Mutating an antibody Fv against a bacterial glyoxalase

The target was a bacterial glyoxalase: MEKPHGKFVWNELNTRDVEGAKSFLSAALGWTFEAAPMPGFTYWIIKRGDERIGGIFDLNSDEGCKGVPEHWLTYIAVDDVDARLKVALSVGAKEGRPPQDIPGVGRMAVLQQPGGATIAWLTPKPI

The starting Fv, numbered sequentially along each chain, was: VH: QITLKESGPTLVKPTQTLTLTCTFSGFKLRGRYTYVSWIRQPPGKALEWLALIFGEGSTENNPSLKSRLTVTKDTSKNQVVLTMTNMDPVDTATYYCARGDDNYSFGYWGQGTLVTVSS VL: DIQMTQSPSSLSTSVGDRVTITCRASQGINNSVAWYQQKPGKAPKLLIYEASKLESGVASRFSGSGSGTDFTFTISSLQPEDVATYFCQQTLTSLATFGQGTKLEIK

All structures and binding outcomes here were computed, not measured.

The first step changed heavy aspartate 102, which only grazed target Gly64 and Val68 from CDR-H3, to isoleucine. Predicted binding was much stronger, and this became the parent sequence. The isoleucine packed against Val68 and formed a backbone hydrogen bond with Gly64, while heavy Arg32 gained contact with target Arg97 and Met108. A nonpolar side chain probably suited the valine better than a charged one had.

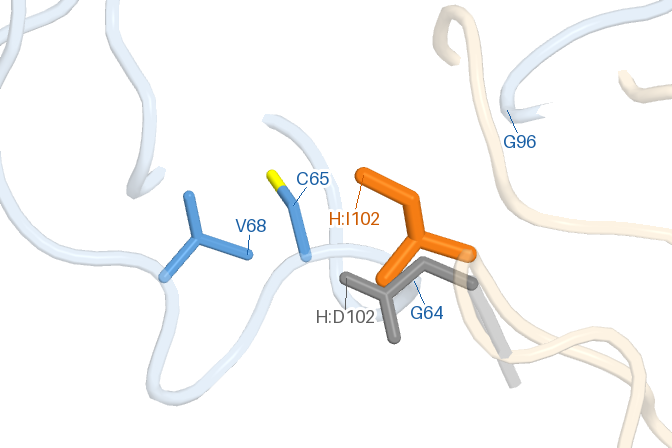
Heavy aspartate 102 (gray) to isoleucine (orange), with target Gly64, Cys65, Val68 and Gly96 in blue. Only one of the repeated predictions is pictured each time, with dashes for its possible hydrogen bonds; the text counts only contacts that most of the models share.

Step two changed heavy arginine 32 to leucine, heavy phenylalanine 54 to glycine and light threonine 93 to serine. Arg32, in CDR-H1, had a salt bridge to target Glu12, a hydrogen bond to Tyr75 and packing against Phe57, Arg97 and Met108. Phe54 rested on target Arg97 and Pro98, and Thr93 brushed Leu89 and Glu95. The variant was expected to be a much weaker binder. It could not be placed confidently on the target, plausibly because two large contact residues were gone.

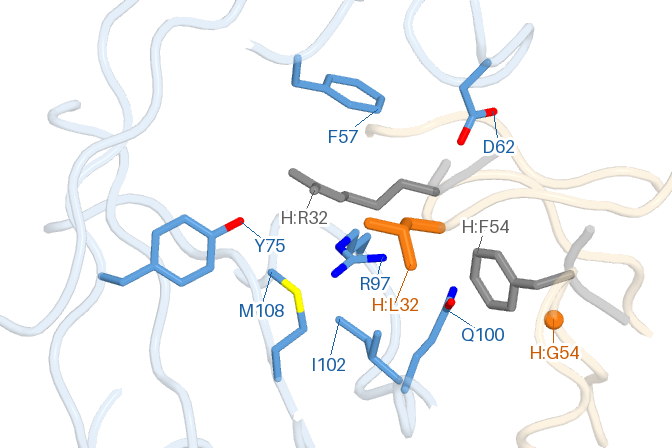
Heavy arginine 32 to leucine and phenylalanine 54 to glycine, near target Phe57, Tyr75 and Arg97.

Next came three heavy mutations: arginine 30 to isoleucine, arginine 99 to glycine and tyrosine 104 to glutamate. Arg30 touched target Gly40 and Ser61, Arg99 grazed Glu63, and Tyr104 lay along target Glu95 through Pro98. Predicted binding was far weaker, with no reliable pose. Putting a negative charge near Glu95 may have contributed.

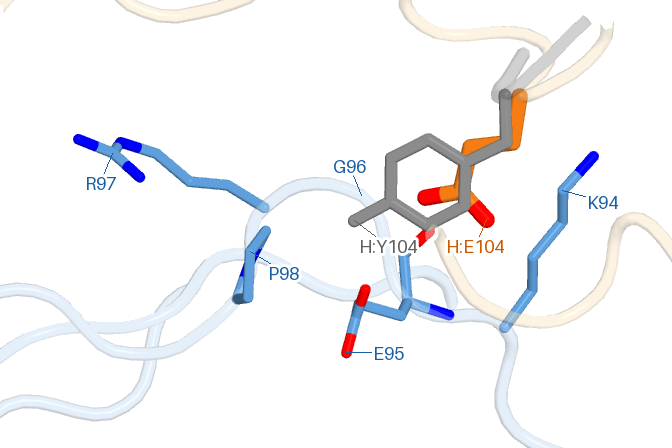
Heavy tyrosine 104 to glutamate, beside target Lys94 through Pro98.

Step four changed heavy threonine 34, heavy glutamate 56 and light asparagine 30 each to serine. Thr34 hydrogen-bonded to target Asp62 and Gly64, Glu56 formed a salt bridge with Arg97, and Asn30 bonded to the Gly92 backbone. The result was much weaker predicted binding. Ser34 kept the threonine's bonds, but the other serines made no steady contact, and heavy Arg32 lost hydrogen bonds to target Tyr75 and Arg97. The missing salt bridge was one plausible cause.

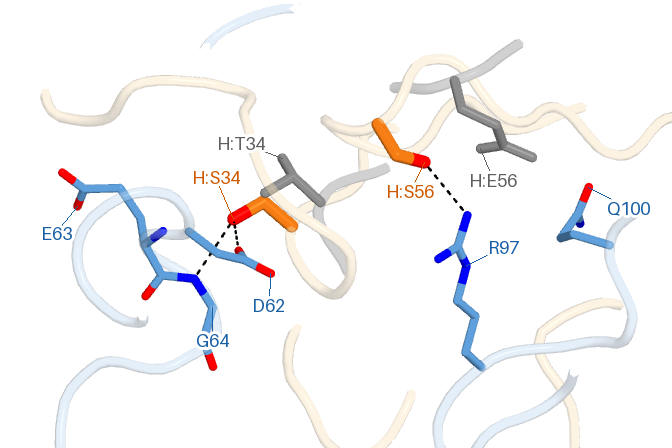
Heavy threonine 34 and glutamate 56 to serine, with target Asp62, Gly64 and Arg97.

In step five, heavy threonine 34 and aspartate 101 both went to histidine, and light serine 94 to isoleucine. The heavy pair contacted the target loop around Gly64, while the Ser94 backbone bonded to target Glu95. This design was expected to be a far weaker binder. Its placement was uncertain, though the histidine rings might have crowded the loop.

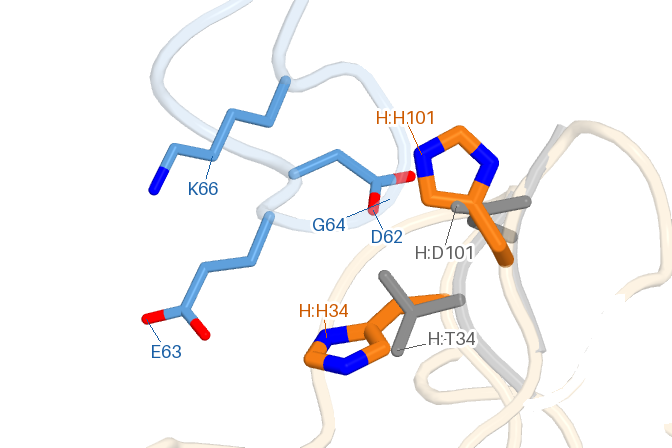
Heavy threonine 34 and aspartate 101 to histidine, near target Asp62, Glu63 and Gly64.

Step six changed heavy valine 36 to isoleucine, heavy glutamate 60 to arginine and light asparagine 30 to leucine. Val36 had no steady target contact, Glu60 skimmed target Pro98, and Asn30 bonded to Gly92. Predicted binding was stronger, and all three mutations joined the parent sequence. Arg60 formed a salt bridge with target Glu95 and leaned on Pro98. Ile36 still made no steady contact, and Leu30 only brushed target Gly92 through Lys94. The charge reversal near Glu95 seemed the likeliest explanation, but it was not tested alone.

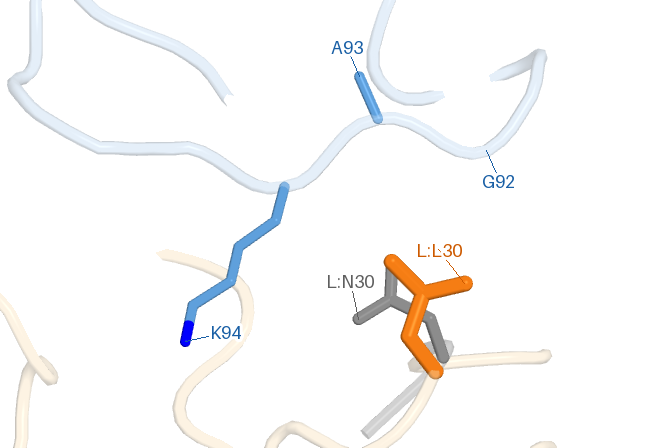
Light asparagine 30 to leucine, beside target Gly92, Ala93 and Lys94.

The seventh step took heavy isoleucine 102, which sat against target Val68, to leucine. Predicted binding became much weaker. Leucine kept the backbone bond to target Gly64 but lost the Val68 packing. Because the two side chains are isomers, the position of the branch apparently mattered, and being nonpolar was not enough.

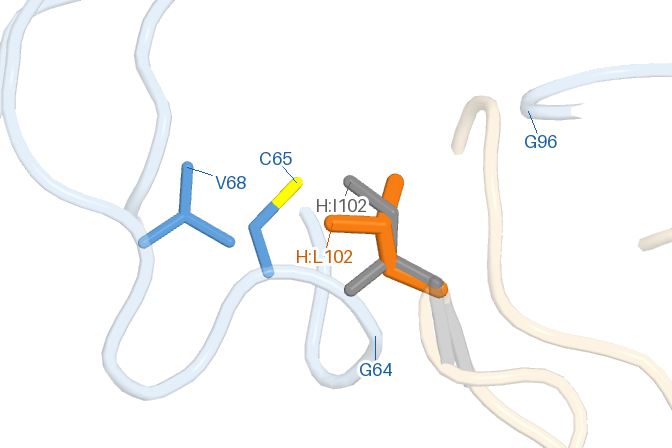
Heavy isoleucine 102 to leucine, with target Gly64, Cys65 and Val68.

Step eight changed heavy glycine 31 to alanine, serine 58 to arginine and tyrosine 104 to asparagine. Gly31 grazed target Asp62, Ser58 hydrogen-bonded to Arg97, and Tyr104 covered Glu95 through Pro98. A much weaker binder was predicted, without a dependable pose. Asparagine probably could not replace the ring's packing, and the new arginine may have repelled target Arg97.

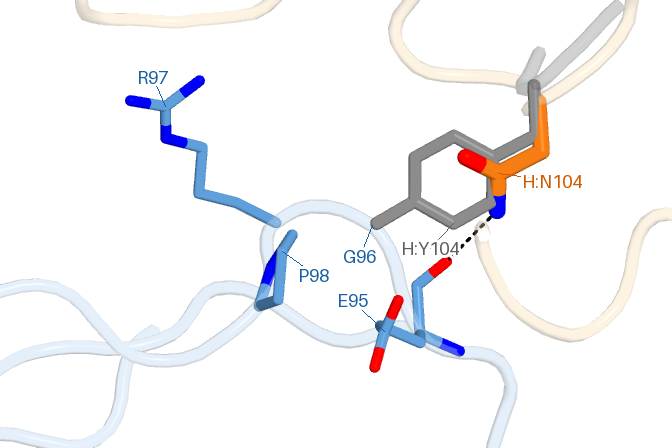
Heavy tyrosine 104 to asparagine, alongside target Glu95 through Pro98.

The ninth step combined heavy glycine 31 to threonine, arginine 32 to tyrosine and aspartate 101 to leucine. Gly31 sat by target Asp62, Arg32 paired with Glu12, and Asp101 rested on Gly64. Predicted binding was far weaker, and no new contacts could be trusted. Tyrosine lacks the charge to pair with Glu12, which may have been part of the reason.

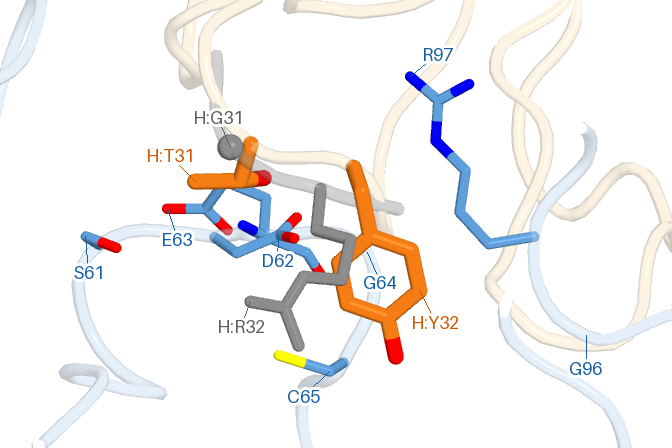
Heavy arginine 32 to tyrosine and glycine 31 to threonine, overlaid on the parent's pose near target Asp62 and Arg97.

Step ten changed only heavy glutamate 56 to isoleucine. This CDR-H2 residue paired with target Arg97 and packed against Gln100. The mutant was expected to be a much weaker binder. Isoleucine made only glancing contacts, and heavy Phe54 and Ser58 also lost their hold on Arg97, with Ser58 shifting to Gln100. The glutamate's charge likely held Arg97 where neighboring binder residues could reach it.

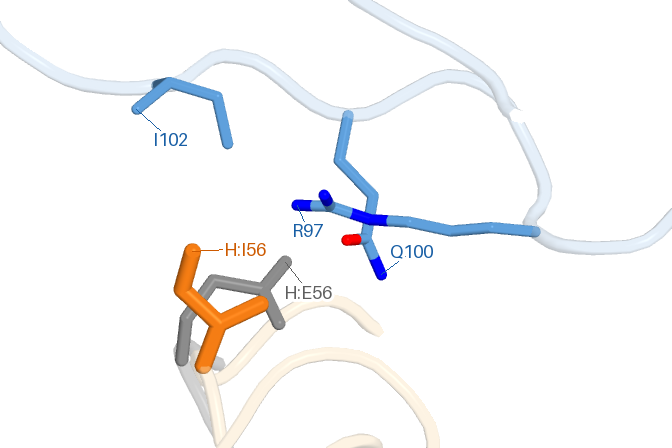
Heavy glutamate 56 to isoleucine, with the target's Arg97, Gln100 and Ile102.

In step eleven, heavy tyrosine 33 went to tryptophan. The tyrosine nestled against target Asp62, Gly64, Cys65 and Arg97. Predicted binding came out much weaker. Tryptophan kept those contacts and added target Gly96 and Val110, but heavy Arg32 lost its packing against Arg97, and heavy Tyr104 its bond to that residue's backbone. The larger ring may have gained its contacts at its neighbors' expense.

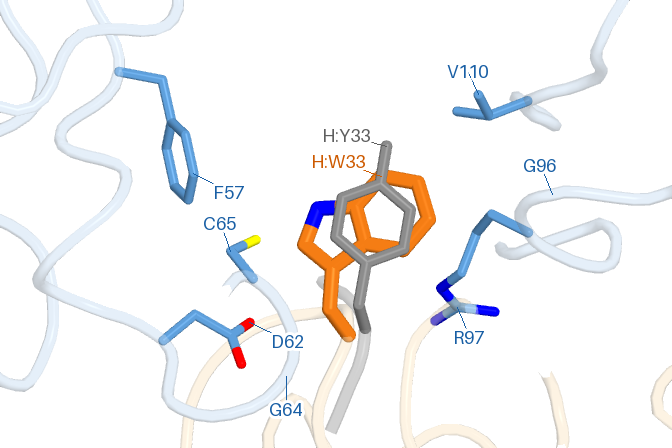
Heavy tyrosine 33 to tryptophan, among target Asp62, Cys65, Arg97 and Val110.

Step twelve changed heavy arginine 32 to tryptophan, isoleucine 102 to glutamate and asparagine 103 to tryptophan. Their target partners included Glu12, Val68 and, faintly, Lys94, respectively. The prediction was for far weaker binding, with no settled pose. Giving up both a salt bridge and a nonpolar contact could have accounted for it.

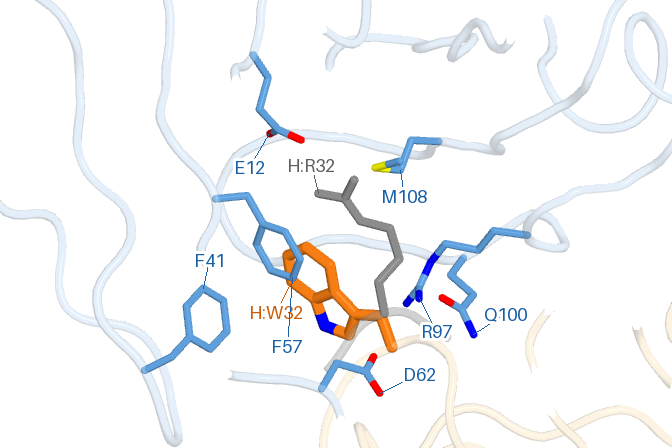
Heavy arginine 32 to tryptophan, near target Glu12, Phe57, Arg97 and Met108.

Step thirteen took light leucine 92 to phenylalanine. In CDR-L3, the leucine lay against target Lys94 and shared a backbone hydrogen bond with Glu95. Predicted binding was essentially unchanged, so the parent sequence stayed. Phenylalanine preserved both contacts and also reached target Ala93, suggesting that either nonpolar side chain could serve here.

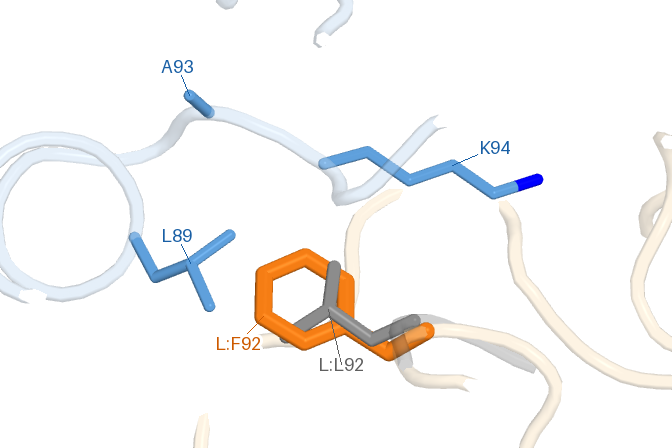
Light leucine 92 to phenylalanine, with target Leu89, Ala93 and Lys94.

Step fourteen changed heavy threonine 34 to arginine, heavy tyrosine 104 to tryptophan and light threonine 91 to tyrosine. Thr34 bonded to target Asp62 and Gly64, Tyr104 bonded to Glu95, Gly96 and Arg97, and Thr91 just reached Lys94. The combination was expected to be a much weaker binder. No convincing pose emerged, perhaps because three larger side chains could not all fit.

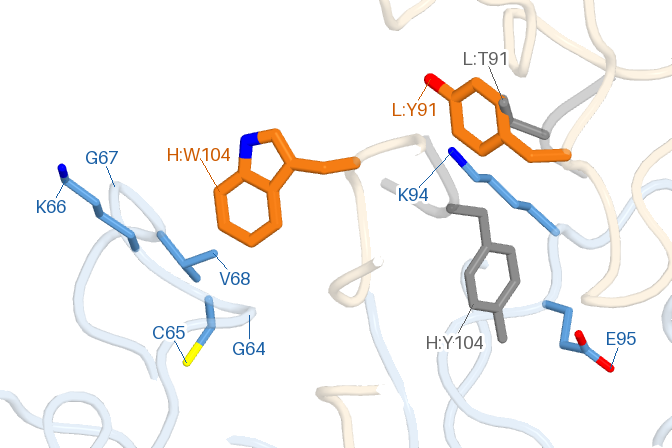
Heavy tyrosine 104 to tryptophan and light threonine 91 to tyrosine, overlaid on the parent's pose near target Val68, Lys94 and Glu95.

Step fifteen changed heavy glycine 31 to lysine, arginine 32 to isoleucine and isoleucine 102 to phenylalanine, at positions facing target Asp62, Glu12 and Val68, respectively. Predicted binding was far weaker, and the complex was too uncertain to read. Losing Arg32 was a likely factor, although it was never replaced on its own.

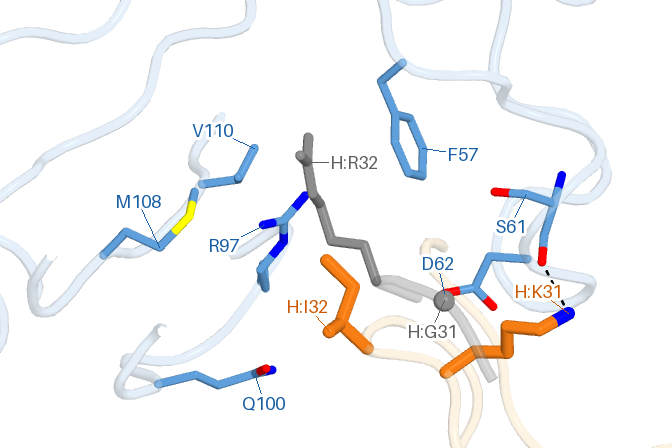
Heavy arginine 32 to isoleucine and glycine 31 to lysine, near target Phe57, Asp62 and Arg97.

The best design came from step six, with much stronger predicted binding than the start and a confidently modelled interface. It carried heavy Ile36, Arg60 and Ile102 and light Leu30: VH: QITLKESGPTLVKPTQTLTLTCTFSGFKLRGRYTYISWIRQPPGKALEWLALIFGEGSTRNNPSLKSRLTVTKDTSKNQVVLTMTNMDPVDTATYYCARGDINYSFGYWGQGTLVTVSS VL: DIQMTQSPSSLSTSVGDRVTITCRASQGILNSVAWYQQKPGKAPKLLIYEASKLESGVASRFSGSGSGTDFTFTISSLQPEDVATYFCQQTLTSLATFGQGTKLEIK

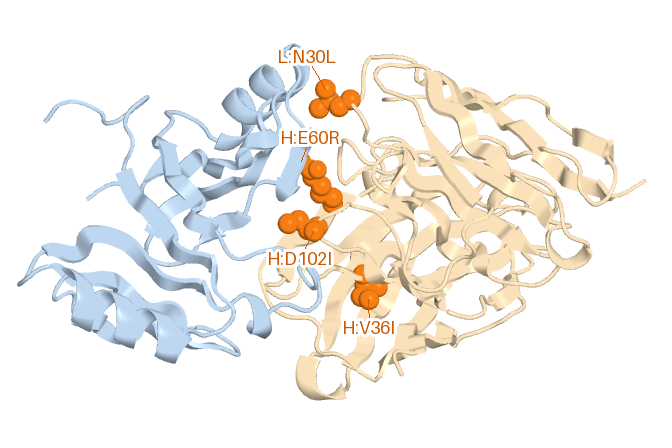
The final complex, with the target pale blue, the binder pale orange and the mutated side chains as orange spheres.

The predictions favored a binder that gripped both the target's Asp62 to Val68 region and its Lys94 to Pro98 stretch. Single mutations gave the clearest preferences, all on the heavy chain: isoleucine at 102 against target Val68, glutamate at 56 opposite Arg97, and tyrosine rather than tryptophan at 33. Contacts and combined mutations pointed less firmly to arginines at heavy 32 and 60 for target Glu12 and Glu95, a small hydroxyl side chain at heavy 34 for Asp62, and the rings of heavy Phe54 and Tyr104 around Pro98. Light 92 accepted leucine or phenylalanine. The things to avoid, by these predictions, were breaking the charge pairs, reshaping heavy Ile102 and adding bulk beside the target's Gly64 loop.